Side-chain substitutions in a minibinder for a WKF domain-containing protein

The target was a WKF domain-containing protein from Delphacidae.

Target sequence: MKKSKGRKKKSKNNPTNTREDNDDHIKYLEAWKTDKSNWKFEKVKQMRLLTGMFDPKKLPENVFPLFVEYMKNSTGNARKTAVEKATQIIDEMEKWTSLTEEEQEKVTKPDDEKYERARTIIQTLE

Starting binder sequence: NPLFSRFSRDDARELIQAIRRLFYLERQGAPRRIINAVRREIRAILRKYGLKYSIFMVKLEKPLAQ

This is the structural model for those sequences.
Amino acid sequence: MKKSKGRKKKSKNNPTNTREDNDDHIKYLEAWKTDKSNWKFEKVKQMRLLTGMFDPKKLPENVFPLFVEYMKNSTGNARKTAVEKATQIIDEMEKWTSLTEEEQEKVTKPDDEKYERARTIIQTLE
Amino acid sequence: NPLFSRFSRDDARELIQAIRRLFYLERQGAPRRIINAVRREIRAILRKYGLKYSIFMVKLEKPLAQ
Repeated sequence: MKKSKGRKKKSKNNPTNTREDNDDHIKYLEAWKTDKSNWKFEKVKQMRLLTGMFDPKKLPENVFPLFVEYMKNSTGNARKTAVEKATQIIDEMEKWTSLTEEEQEKVTKPDDEKYERARTIIQTLE
Repeated sequence: NPLFSRFSRDDARELIQAIRRLFYLERQGAPRRIINAVRREIRAILRKYGLKYSIFMVKLEKPLAQ
């Protein structure tokens, strides 16, 4: 019996030093939507989505609406976590907006793209 | 608007008026001190119902689905 565990090696250099060895979490979302007979819940992939939901490099803009749809069809702790993290971002933006003009010049404005994702999460998931 | 249905009649009226005043002042570029005073007024009403200002305002700005 011959078995050769594929040599998965890849020494592919990443010019930005950002390395994404796989997109399994994105494939997980896509299968949930389009290949349900082969889809099953996987907590690790869901946690990876939650950890990277505000980072376009980890969850691209064209995939973010699918993530929101997935979370809208979920209940329990994962949905609650998404809402809590979005709330933190919205609170940070509100604090920045409440600063004086002089203070705003000294403090970096929170990321607008993360804020827009947080708004979408709150408006859709509650 | 369902967002306002949980308030007493008087509180809902006061809240709506304060929010309209806030939006007007922001469009006019009013001094931050004046804007913050109106924000405190809104926050005080929301606090009576256990509501968070930042989240309430985000929900208020939710686009219509249509």

Every structure and outcome described here was predicted by computation, not measured in an experiment.

The first candidate carried K52E and V58I. The binder's loop residue K52 had formed a salt bridge with target D91, while V58, in helix 3, had nestled among target I90, R119, I122 and Q123, its backbone hydrogen-bonded to Q123. Predicted binding weakened relative to the starting design, which remained the working design. No reliable pose emerged, but a glutamate facing an aspartate was a plausible source of repulsion.

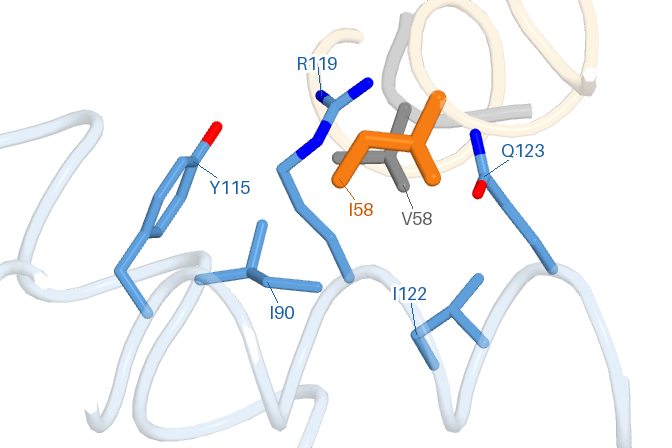
V58I near target I90, R119, I122 and Q123, with the old side chain gray, the new one orange and target residues blue. In every panel, a dashed line is a polar contact in that particular model; a bond that most other predictions lack is treated as absent in the text.

The next candidate combined R32A, N36S, V58I and K62R. R32 and N36 in helix 2, and K62 in helix 3, had hydrogen-bonded to the target backbone at L99, S98 and Q123, respectively. With these substitutions, affinity was expected to fall. The binder could not be placed with confidence, though the shorter helix 2 side chains may have failed to reach their partners.

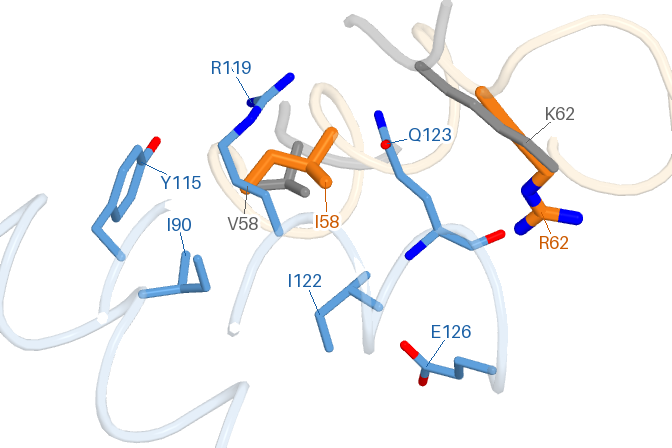
V58I and K62R with target I90, I122, Q123 and E126.

S54D and E61R both altered helix 3. S54 had hydrogen-bonded to target D91 and rested against target E94, and E61 had paired with target R119. Together they pushed predicted binding sharply downward. The pose was uncertain, but the charges suggested a reason: an acid had been put beside two acids, and an arginine opposite an arginine.

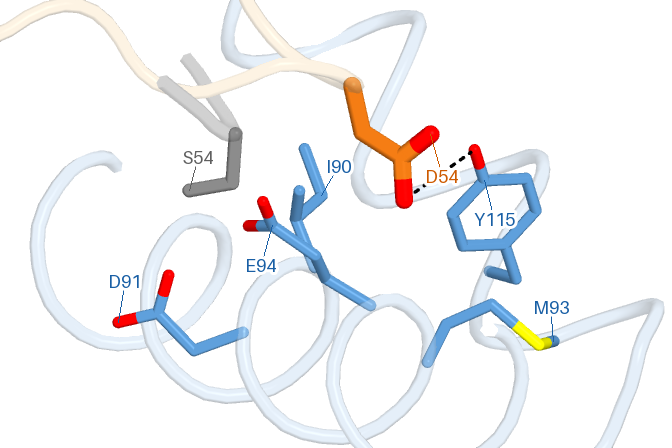
S54D beside target I90, D91 and E94.

Q28N, V58W, K59R and K62R came next. Q28 in helix 1 had no regular partner, K59 had lain against target I122 and E126, and V58 and K62 had both held target Q123. This binder was predicted to bind much less readily. There was no dependable pose, although tryptophan may well have been too large for the valine's niche.

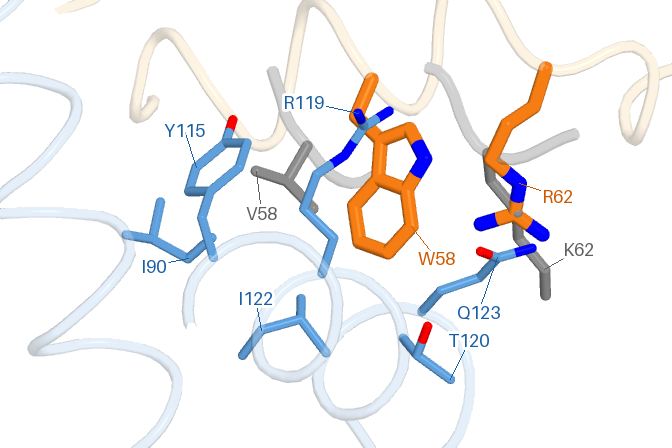
V58W and K62R near target I90, R119, I122 and Q123.

Another candidate joined V58I to R32H, R39E and R43K in helix 2. R32 had bonded to the target's L99 backbone, R39 had grazed target T97 and S98, and R43 had paired with target E94. Modelled binding was far weaker than the working design's. No trustworthy pose was found; one possibility was repulsion between the new E39 and target E94.

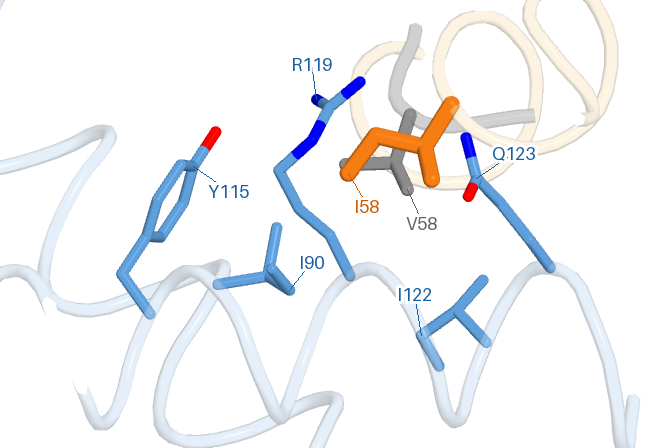
V58I among target I90, Y115, R119, I122 and Q123.

Y53F and S54G changed neighbours in helix 3. Both old residues had leaned on target E94, and the serine had hydrogen-bonded to target D91. With this pair, computed affinity rose greatly, and the candidate became the working design. F53 kept the packing, while G54 only brushed target I90 and E94. Elsewhere, binder R39 gained a salt bridge to target E94, and binder R43 a hydrogen bond to target S98. Trimming these side chains may have let helix 2 settle more snugly, though neither substitution could be credited alone.

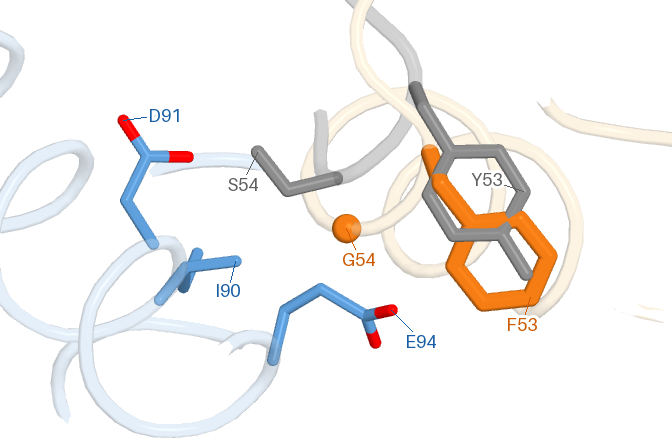
Y53F and S54G beside target I90, D91 and E94.

On that background came F53Y, I55G and K59M. F53 had contacted target E94, I55 had spanned target T87, I90 and I122, and K59 had touched target I122. The set drove predicted binding steeply down. Y53 still met target E94 and M59 lay against target I122 and Q123, but G55 scarcely reached target I90, and binder R39 lost its salt bridge. Glycine probably left a gap in the hydrophobic packing, and the restored tyrosine may also have contributed.

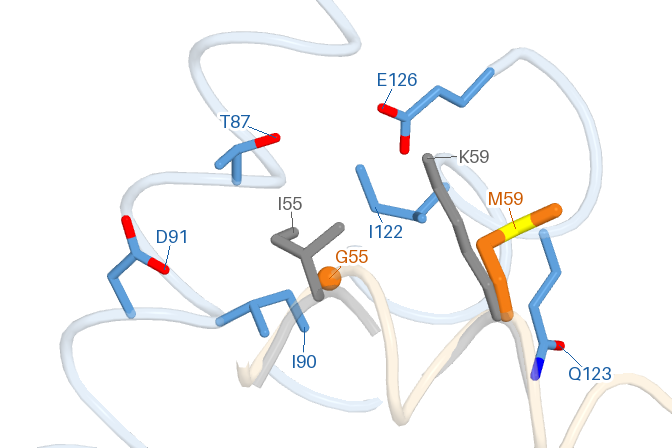
I55G and K59M with target T87, I90, I122 and Q123.

R39S, E61S and K62S replaced residues that had engaged target E94, R119 and Q123, respectively. The resulting binder was expected to bind far less readily. S39 had no lasting contact, the other two serines made only glancing ones, and binder R32 lost a hydrogen bond to target Q104. Serine seemed to lack both the reach and the charge these sites called for.

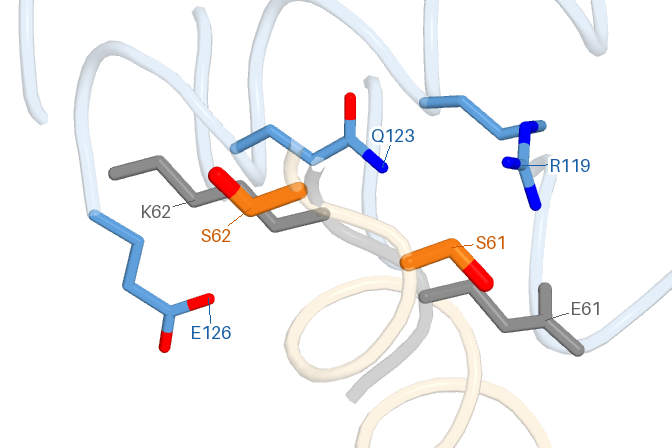
E61S and K62S near target R119, Q123 and E126.

R32P, N36G and R39P ran along one face of helix 2. R32 had bonded to target Q104 and the T97 backbone, N36 had skimmed target T97 to L99, and R39 had paired with target E94. Predicted binding weakened greatly against the working design. None of the new residues kept a steady contact, and two prolines with a glycine probably destabilized the helix as well.

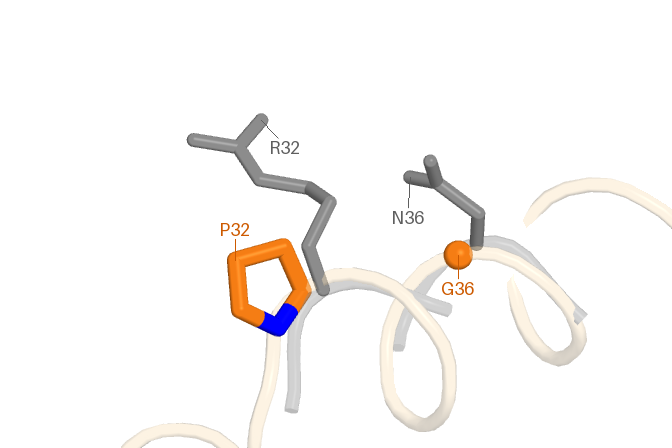
R32P and N36G, with the old binder laid onto the new pose.

The following candidate carried R32I, N36L, E61Y and P63Y. R32 and N36 had faced the target around T97, E61 had paired with target R119, and P63 had just reached target Q123. In this form, affinity was predicted to fall a long way. I32 and Y63 found no stable partners, and L36 and Y61 touched only lightly. Polar bonds had apparently been given up without useful packing in return.

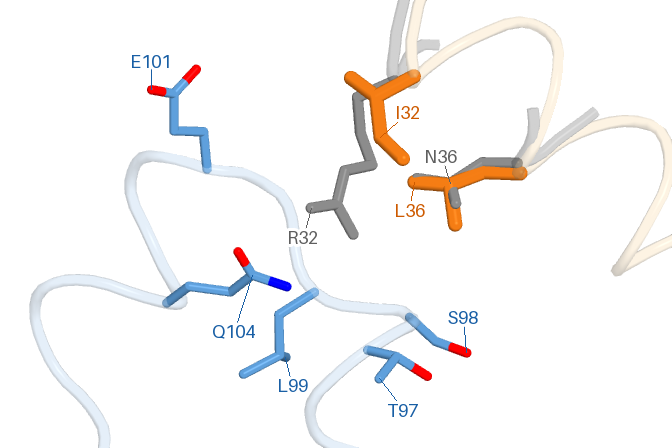
R32I and N36L with target T97, S98, L99 and Q104.

G54K, V58H and K62V all lay in helix 3. G54 had sat close to target I90 and E94, V58 in its niche by target I122, and K62 against target Q123. These pushed computed binding strongly downward. Without a reliable pose the cause stayed open, but larger polar side chains at binder positions 54 and 58 may have crowded the interface.

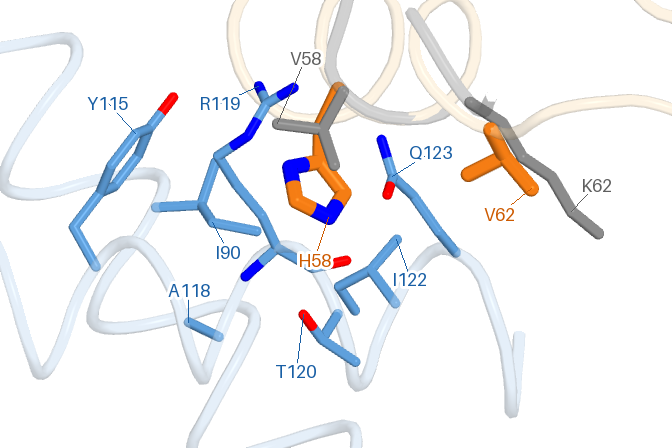
V58H and K62V laid onto the earlier design's pose, with target I90, R119, I122 and Q123.

Q28N, V58W and K62R were then tried with F53 and G54 in place. Q28 had made no steady contact, whereas V58 and K62 had both gripped target Q123. The binder was modelled as binding much less readily. Again no convincing pose formed, consistent with tryptophan being too bulky, although that substitution was never tested alone.

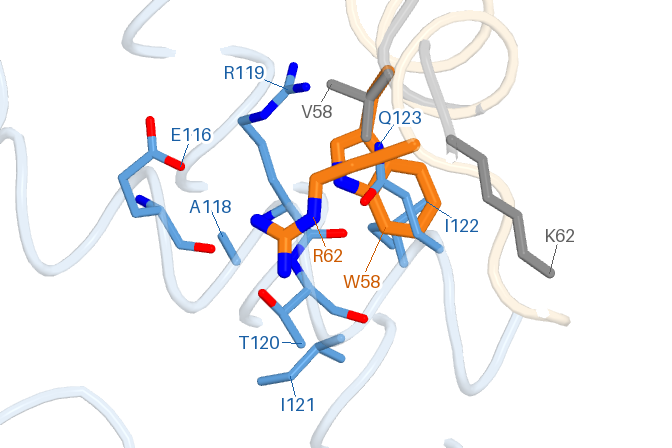
V58W and K62R laid onto the earlier design's pose, with target R119, I122 and Q123.

Next were N36T, R39Q and I55L. N36 had lightly touched target T97 to L99, R39 had bridged to target E94, and I55 had covered target T87, I90 and I122. Predicted binding was weaker than the working design's. T36 and Q39 held no regular contacts, and L55 retained only target I122. Binder R32 traded its bond to target Q104 for a salt bridge with target E101, which apparently did not offset the losses.

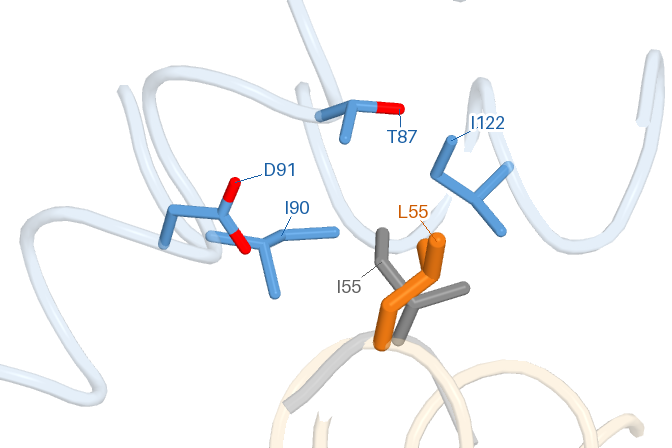
I55L near target T87, I90, D91 and I122.

A further candidate combined R43K, K52R, I55V and K59L. R43 had engaged target E94 and S98, K52 had paired with target D91, and I55 and K59 had shared target I122, with I55 also on target T87 and I90. With these, expected affinity rose, and all four entered the working design. K43 kept both polar bonds and added packing against target E94, while R52 kept the salt bridge and also rested on target T87. V55 retained only target T87, and L59 met target I122 and E126. Extra packing around preserved charge pairs was a likely explanation, with no single substitution isolated.

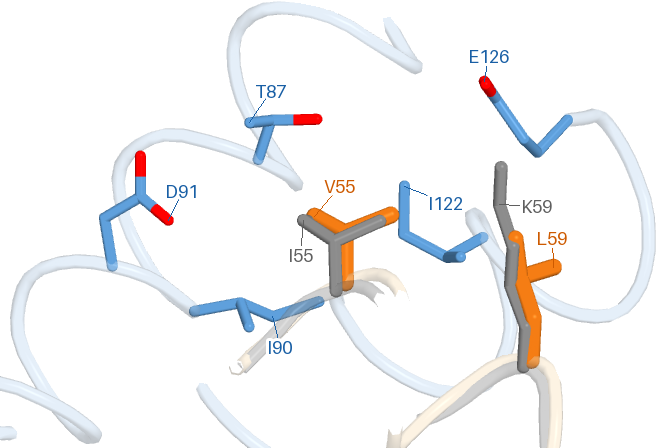
I55V and K59L with target T87, I90, I122 and E126.

R39H, K43Q and E61M followed. R39 and K43 had both formed salt bridges with target E94, and E61 with target R119. The three sent predicted binding sharply downward. H39 and Q43 still hydrogen-bonded to target E94, M61 merely brushed target R119 and Q123, and binder R32 picked up contact with target T100. Neutral side chains seemed poor replacements for the charge pairs, even where they could hydrogen-bond.

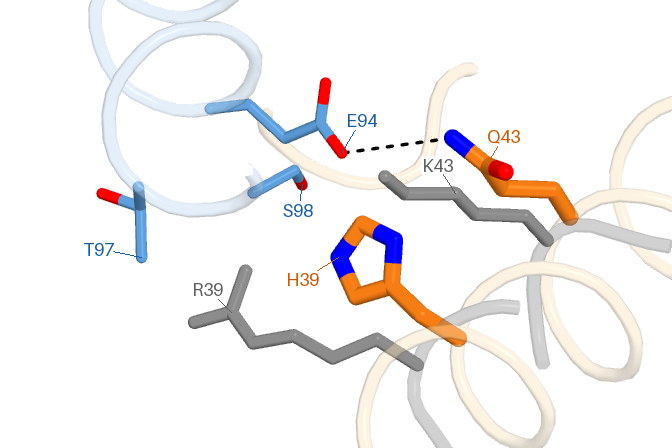
R39H and K43Q beside target E94, T97 and S98.

Another set comprised R32F, F53H, V58H and L59I. R32 had bonded to target Q104 and the L99 backbone, F53 had lain on target E94, and V58 and L59 had both touched target I122. This binder was predicted to engage the target far less readily. Its pose was unresolved, as with every candidate that altered V58, which suggested a tight fit there without proving it.

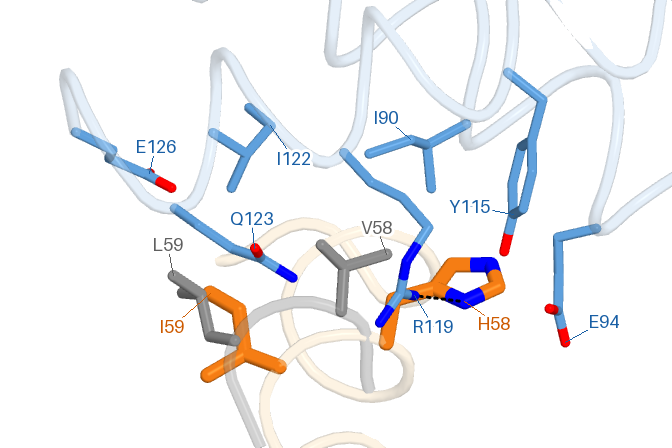
V58H and L59I near target I90, R119, I122 and E126.

R32E and P63V changed opposite ends of the interface, where R32 had held target L99 and Q104, and P63 had grazed target Q123. Computed binding weakened relative to the working design. E32 rested on target T100 but sat near the like charge of target E101, a probable penalty. V63 had no steady partner, binder N36 lost its bond to the target's S98 backbone, and binder K43 lost its packing on target E94.

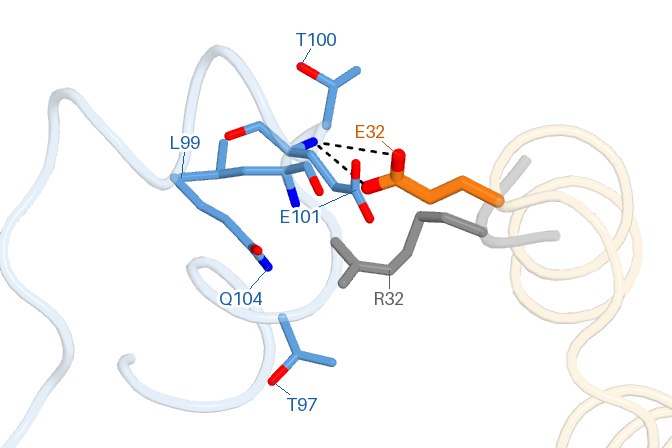
R32E with target L99, T100, E101 and Q104.

R32K, E61D and P63E revisited those two positions along with E61, the partner of target R119. With these substitutions, affinity was predicted to rise, and the candidate became the working design. K32 hydrogen-bonded to the target backbone at T97 and L99 and lay against target T100. D61 preserved the salt bridge, while E63 made no lasting contact. Lysine may have suited the backbone carbonyls, but its effect was not separated from the others, and the contacts offered no explanation for any contribution from E63.

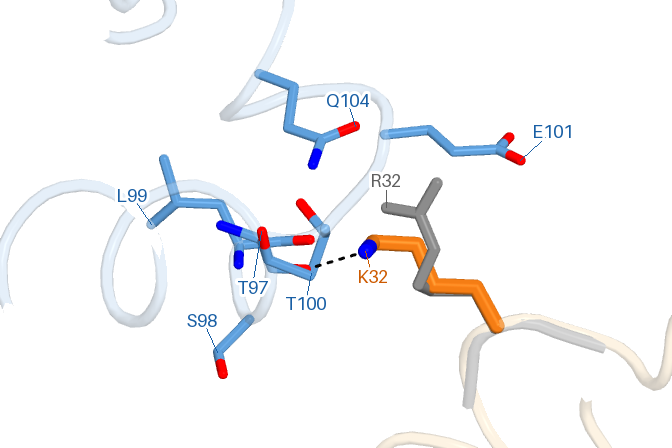
R32K with target T97, L99, T100 and E101.

That candidate was the best overall, with a confidently modelled interface and far better predicted binding than the start. It carried R32K, R43K, K52R, Y53F, S54G, I55V, K59L, E61D and P63E.

Final binder sequence: NPLFSRFSRDDARELIQAIRRLFYLERQGAPKRIINAVRREIKAILRKYGLRFGVFMVLLDKELAQ

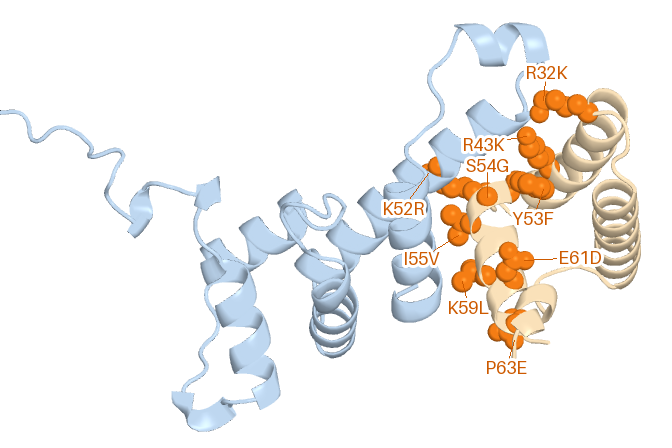
The whole final complex, with the target pale blue, the binder pale orange and side chains that differ from the start as orange spheres.

For this target, the predictions favored complementary charges around a compact nonpolar patch. On the binder, that meant positive side chains at 39 and 43 for target E94 and at 52 for target D91, with an acid at 61 for target R119. Lysines at binder positions 32 and 62 and asparagine at 36 supplied hydrogen bonds to the target backbone. In helix 3, the favored arrangement was phenylalanine at 53 with glycine at 54, followed by modest aliphatic residues at 55, 58 and 59 over target T87, I90 and I122, with valine retained at 58.

Because the substitutions came in groups, the cautions were inferences too. The predictions disfavored candidates that reversed or neutralized those charges, put anything larger than valine at binder position 58, placed a charge at 54, stripped 55 to glycine, or introduced prolines into helix 2.